Target sequence: MSVLMDAHLRILRRLERAGPEGVVASELIPDRVAREFVLKYLASKGLIVRRRKFRGERVFITTKGLVLLRDYGDGVT

Starting nanobody sequence: QVQLQESGGGLVQAGGSLRLSCAASGSTSGINNMGWYRQAPGKEREQVAGILNVGSTWYADSVKGRFTISRDNDTVYLQMNSLKPEDTAVYYCAASTRDYYPPEDEYDYWGQGTQVTVSS

Predicted complex (target, then binder):
């Protein structure tokens, strides 16, 4: 049984690439309703952290999210 | 509660290598993230590399392929190869209790810095 959908993995990979800068939440998921639904879910699983910085919310991948990506994102290796 | 001490800086000719060390002491059990920052004269401080307890590493684009961050218990290293004059800066070790790569203002502990000068 899959723990996450492909869309969730794509979000986590984008956050991984961003590193310490994170990604502005509205740039990560433009649709407000979908954004809240998805980000609340990922945060509830400990895979991301949501932080308010300057003019908005930025999103960062956690250690747990990074480990999960290695298990799913690379597949074979 | 945590003290960070950098060493290994100095003067080196372009194309050369240096290895920086950062020893952490004190109450280090809560540290999950360590990294290196640098600041050149007249410029803003920038993160160069980071390492998490789980072994994940991150590098700024300007140093990818030339610098390698590694960790041995309470000591973090930065191996700097193929050095360029633009790498000249004060290099700072930083540590955080966050389990992600946080922005600069969320690093709780900082070393005093070590000068790296790359001559042409």

The target was an ArnR1-like winged helix-turn-helix domain-containing protein from the TACK group. Its site spanned a loop at G19 and P20, a strand surface bearing V49, F60 and the positively charged R51 and K53, and a helix carrying T63 and L66. The starting nanobody, numbered sequentially along its chain, met this site mainly through CDR2 and CDR3, with framework residue Q47 resting on target P20. All structures and binding effects described here were computed, and none is an experimental finding.

Trial 1 introduced W58->A + Y101->S, in CDR2 and CDR3 respectively, and the design was predicted to bind worse than the start. Binder W58 had lain against target G19 and P20, and binder Y101 against P20. With both rings gone, the nanobody could not be placed reliably. The loop probably needed nonpolar cover, although the two losses could not be separated.

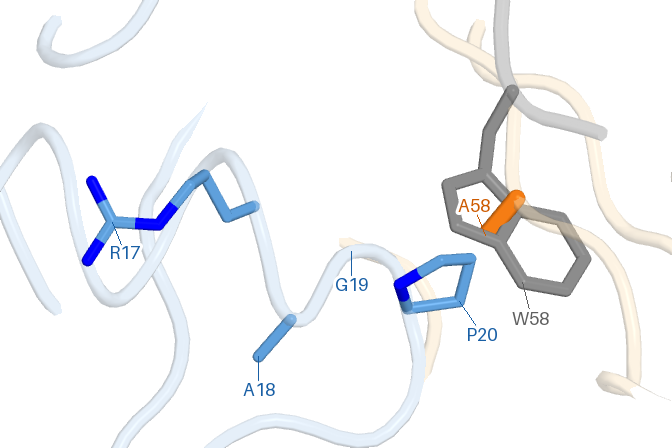
W58->A near target R17, A18, G19 and P20, with the old side chain gray, the new one orange and target residues blue. These views use one predicted model apiece and draw its polar contacts as dashes; only those that persist from model to model count as bonds in the text.

In trial 2, R98->E in CDR3 left predicted affinity about the same. The arginine had sat near the like charge of target R51, whereas glutamate formed a salt bridge with it. An exposed ion pair may gain little over contact with water. The start remained the running best.

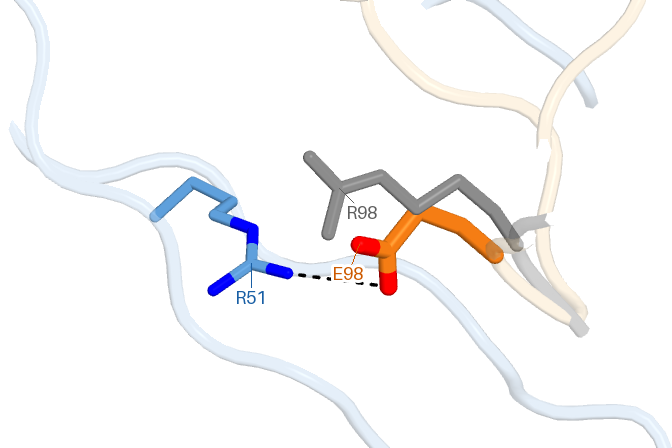
R98->E beside target R51.

Trial 3 tested P102->A in CDR3, which was predicted to bind far better and became the running best. Both proline and alanine only grazed target P20, but neighbouring binder Y101 gained packing on target L66. Proline restricts the backbone, so its removal may have let the loop settle more favourably.

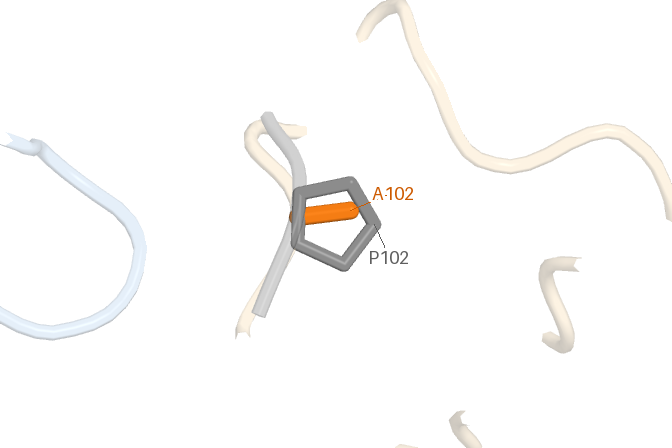
P102->A, with no target residue close enough to be drawn.

Y100->F, the CDR3 mutation of trial 4, underperformed the running best in silico. Tyrosine had packed against target V49 and F60, and phenylalanine kept those contacts while adding R51. The contacts did not explain the decline, though the missing hydroxyl had hydrogen-bonded to target R51 in the starting model.

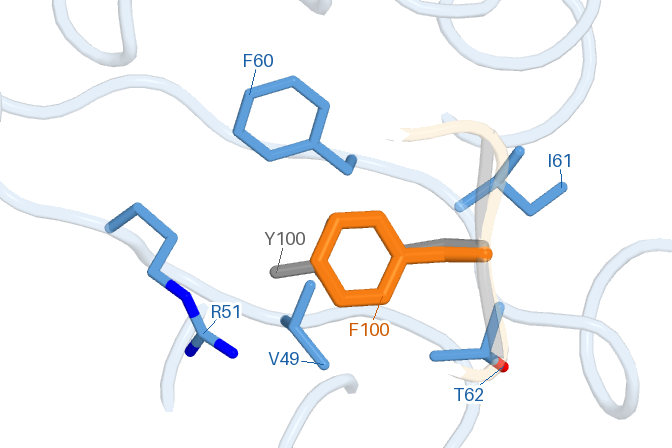
Y100->F among target V49, R51, F60, I61 and T62.

Trial 5 tried Y100->H, and predicted affinity was far lower. Histidine still reached target V49 and F60, but its smaller, more polar ring was presumably a poorer partner for these hydrophobic side chains. The mutation was dropped.

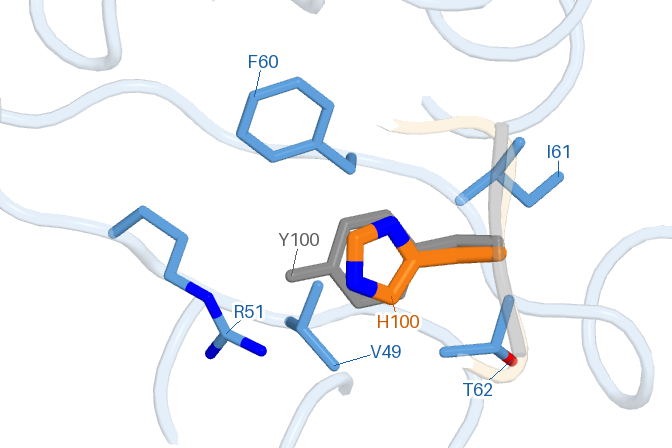
Y100->H among target V49, R51, F60, I61 and T62.

With D99->G in CDR3, trial 6 was far inferior by the score. Aspartate had made two kinds of hydrogen bond to target T63, and glycine retained only the one between the backbones. The lost bond and glycine's added flexibility could both have loosened this anchor.

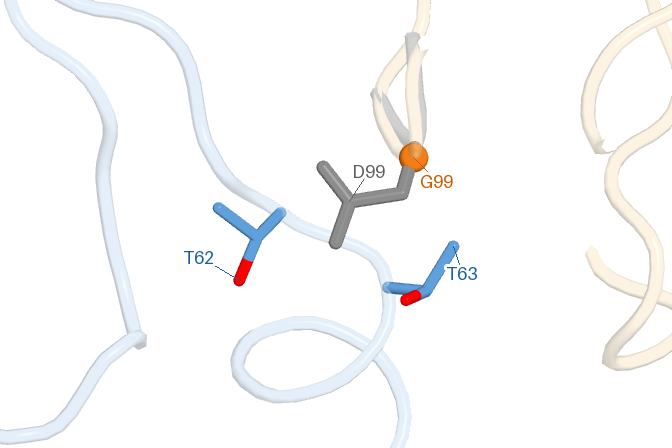
D99->G next to target T62 and T63.

Trial 7 combined Y101->L + Y107->M, both in CDR3, and outperformed the running best in silico. Binder Y101 had covered target G19, P20 and L66, while leucine packed on P20 alone. Position 107 had no consistent target contact before or after. The reduced packing did not account for the gain, and neither mutation could be credited alone. Both were carried forward.

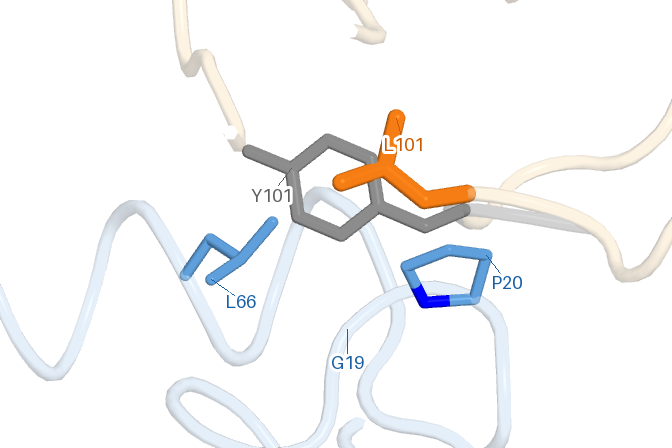
Y101->L with target G19, P20 and L66.

In trial 8, Y100->L was predicted to diminish binding. Here the tyrosine had packed on target V49, R51 and F60 and hydrogen-bonded to R51, whereas leucine touched only F60 and T62. Binder L101 also lost target P20. New contacts from binder L52 to target T63 and from binder W58 to the target R17 backbone apparently did not make up for the missing ring and hydroxyl.

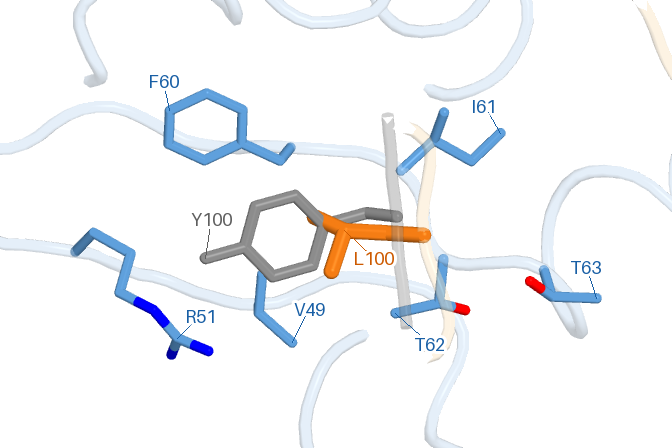
Y100->L amid target V49, R51, F60, I61, T62 and T63.

Trial 9, R98->S, made no appreciable difference in silico and was not kept. Serine removed the positive charge near target R51 and made no stable contact of its own. As in trial 2, relieving the apparent repulsion was not enough.

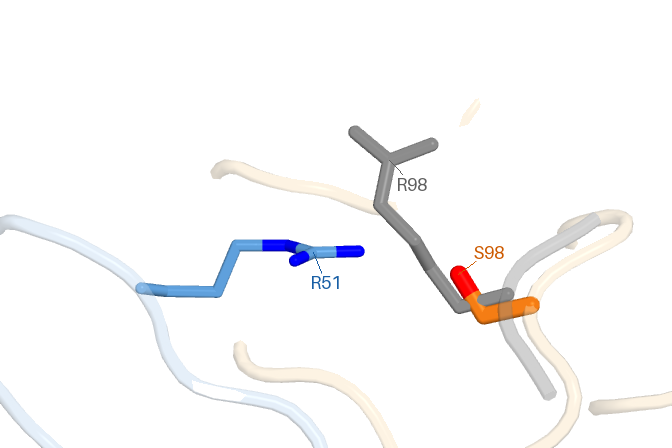
R98->S near target R51.

The CDR2 mutation W58->Y in trial 10 was inferior by the score. Tryptophan had spanned target G19 and P20, but tyrosine covered only P20. Binder P103 picked up target P20, while binder Y100 stopped packing on target R51. The broader indole ring seemed the better fit for the flat surface that a glycine and a proline present.

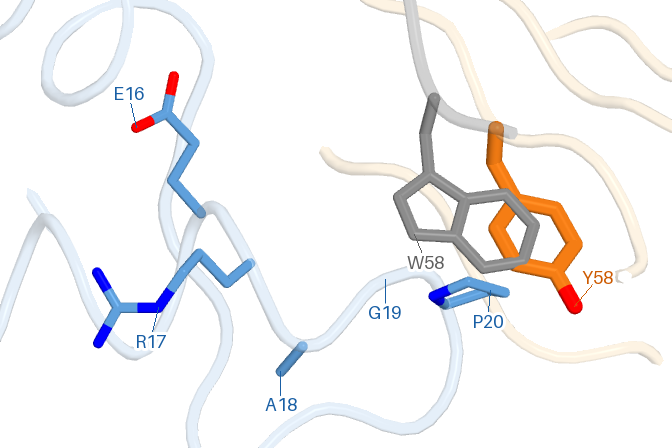
W58->Y alongside target E16, R17, A18, G19 and P20.

Trial 11 made E106->H in CDR3, and the design was predicted to bind far worse. Glutamate had formed salt bridges with target R51 and K53. Histidine, which is mostly neutral, packed on target F60 instead, and binder Y100 again lost its packing on R51. This basic patch appeared to need an acidic partner.

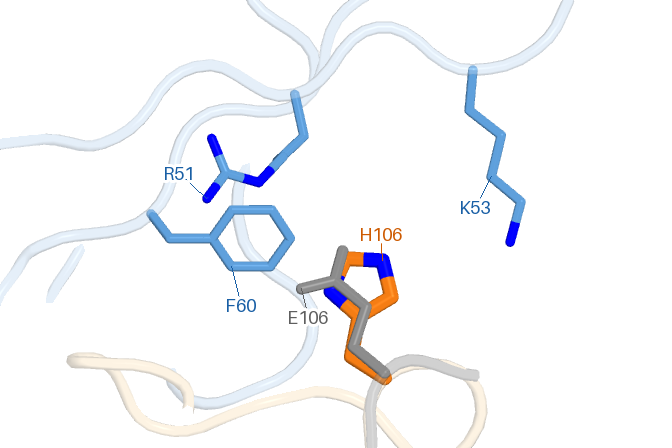
E106->H with target R51, K53 and F60.

R98->N in trial 12 was predicted to boost binding and became the running best. Asparagine removed the like charge near target R51 without making a lasting contact. Elsewhere, binder W58 gained a hydrogen bond to the target R17 backbone, and binder Y100 lost its packing on target R51. Serine had removed the same charge to no effect, so the benefit may have come indirectly, through the shape of CDR3.

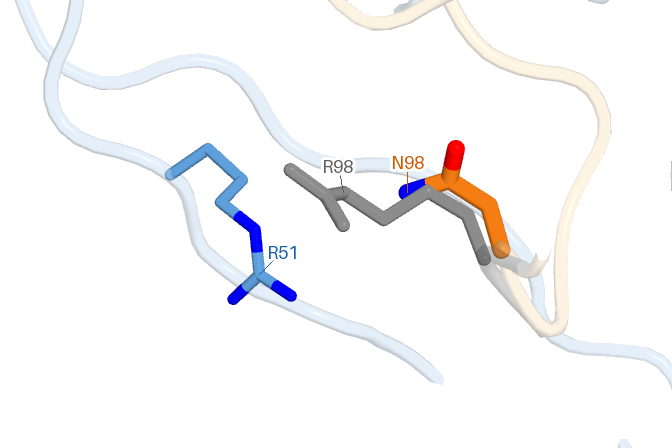
R98->N near target R51.

For trial 13, V54->L + D105->I, in CDR2 and CDR3 respectively, predicted affinity was far lower. Leucine kept the valine's contact with target T63 and added V67, and binder L52 also came to pack on T63. However, the salt bridge from binder D105 to target K53 gave way to a glancing isoleucine contact. The lost charge pair was a plausible cause, as was extra bulk at 54, and the trial could not distinguish them.

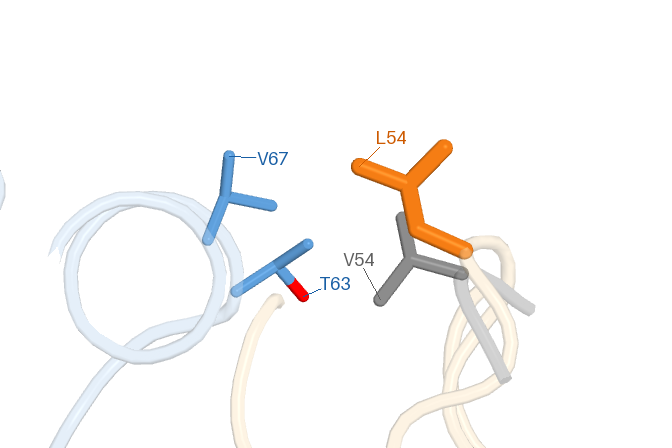
V54->L against target T63 and V67.

Trial 14 placed P103->Y in CDR3 and underperformed by a wide margin in silico. Proline had rested on target F60. Tyrosine packed on target E21, K53, R58 and F60, and hydrogen-bonded to R58 and the E21 backbone. Binder V54 gained a backbone hydrogen bond to target R70, and binder D99 exchanged one hydrogen bond to target T63 for another involving backbone. The richer contacts did not explain the result; proline may have been holding the loop in a useful shape.

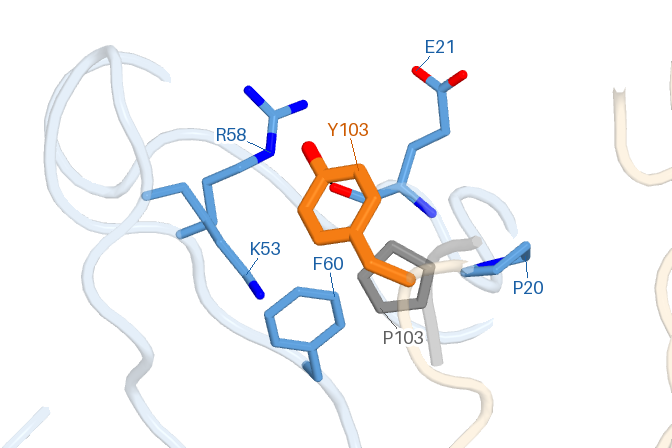
P103->Y among target P20, E21, K53, R58 and F60.

After A102->S in trial 15, predicted affinity was essentially unchanged, and alanine stayed. Serine, like alanine, only brushed target P20. Binder W58 lost its bond to the target R17 backbone, and binder D99 rearranged its bonding to target T63. Either small residue seemed acceptable here, consistent with a role in loop geometry.

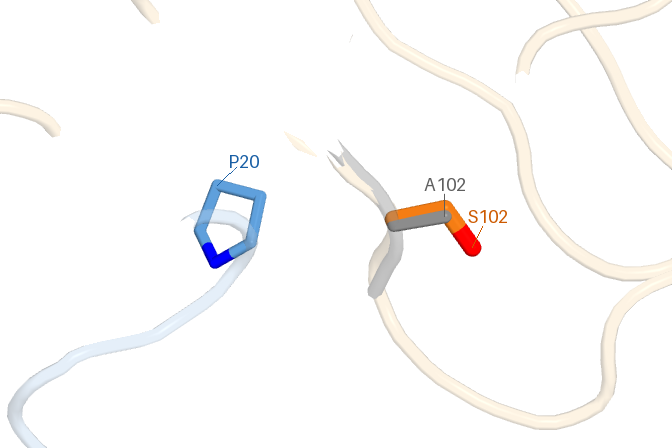
A102->S near target P20.

Trial 16 tested Y100->I, which was far inferior by the score. Isoleucine kept target V49 and F60 and added T62, and binder D99 gained a backbone hydrogen bond to target T63, but the tyrosine's bond to target R51 disappeared. Together with the phenylalanine, histidine and leucine results, this suggested that tyrosine's ring, reach and hydroxyl worked as a unit.

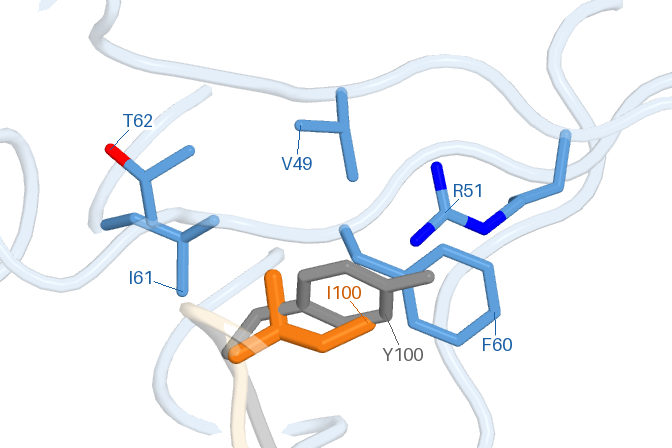
Y100->I among target V49, R51, F60, I61 and T62.

Trial 17 paired Y100->I + E106->K and was predicted to bind far worse than the running best. No dependable binding arrangement emerged. Binder Y100 had engaged target V49, R51 and F60, and binder E106 had formed a salt bridge with target K53. Lysine would be expected to repel that patch, but Y100->I had already been very costly alone, so the share due to charge reversal was unclear.

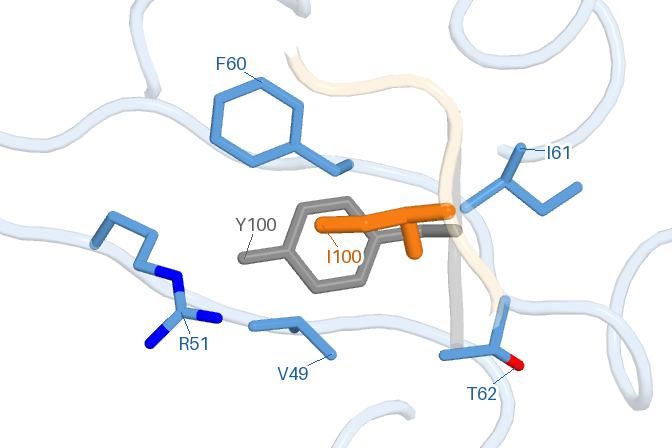
Y100->I with target V49, R51, F60, I61 and T62.

In trial 18, the CDR2 pair L52->T + V54->I greatly underperformed in silico. Threonine, like the leucine before it, only skimmed target T63 and L66, while isoleucine extended the valine's packing from target T63 to V67. The contacts offered no clear cause. Both designs that enlarged position 54 had fared much worse, but each carried a second mutation, so crowding against the helix remained a conjecture.

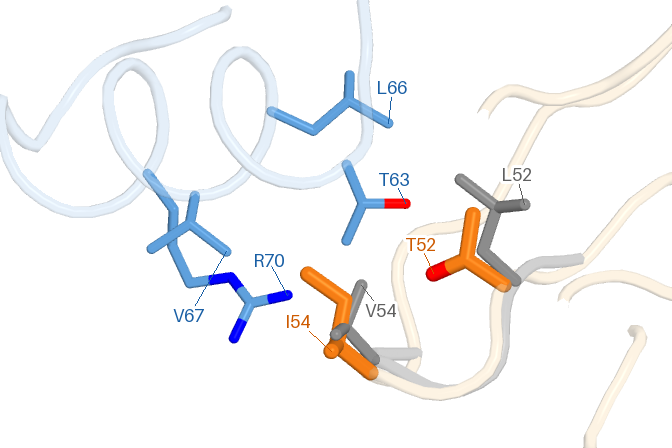
L52->T + V54->I facing target T63, L66, V67 and R70.

Trial 19 introduced L101->F in CDR3, and the design was level with the running best by the score. Phenylalanine added target G19 and L66 to the leucine's contact with P20, much as tyrosine had once covered them. The wider footprint brought no predicted benefit, so leucine was retained.

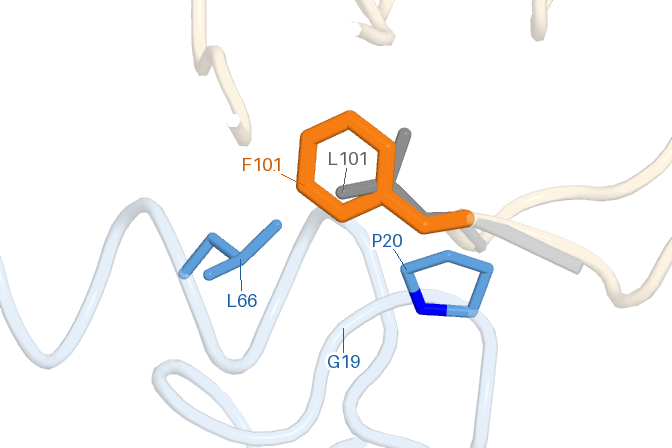
L101->F with target G19, P20 and L66.

The best design overall came from trial 12 and carried R98->N + Y101->L + P102->A + Y107->M. It was predicted to bind far better than the start, and its interface was modelled with confidence.

Final nanobody sequence: QVQLQESGGGLVQAGGSLRLSCAASGSTSGINNMGWYRQAPGKEREQVAGILNVGSTWYADSVKGRFTISRDNDTVYLQMNSLKPEDTAVYYCAASTNDYLAPEDEMDYWGQGTQVTVSS

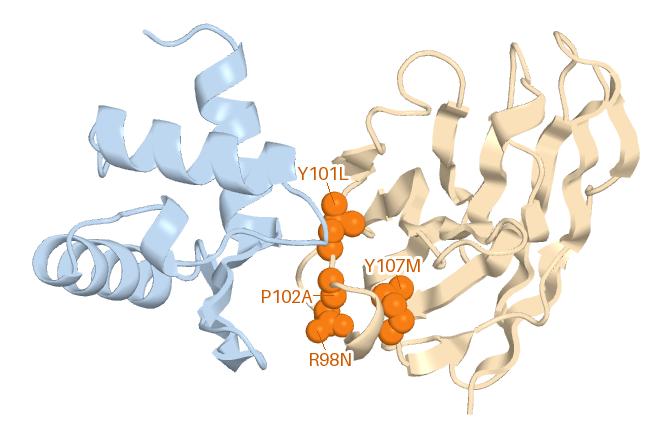
The whole final complex, with the target pale blue, the binder pale orange and side chains that differ from the start shown as orange spheres.

The predictions favoured a binder that held all three parts of the site. On the strands, they favoured tyrosine at binder 100, packing on target V49 and F60 and hydrogen-bonding to R51, with proline at 103 against F60. Acidic side chains at binder 105 and 106 complemented target K53, with the firmer evidence at 106. At the helix, binder D99 anchored target T63, with V54 packed beside it. Over the target's G19 and P20 loop, tryptophan was preferred at binder 58, while leucine or phenylalanine served at 101.

Among positions with little direct contact, the predictions favoured a small residue instead of proline at binder 102, and asparagine at 98. They argued against replacing binder Y100, shrinking W58, putting glycine at 99 or tyrosine at 103, and removing the negative charge at 106. More tentatively, they discouraged added bulk at 54. Extra contacts alone were a poor guide, since several designs gained them while predicted affinity stalled or fell.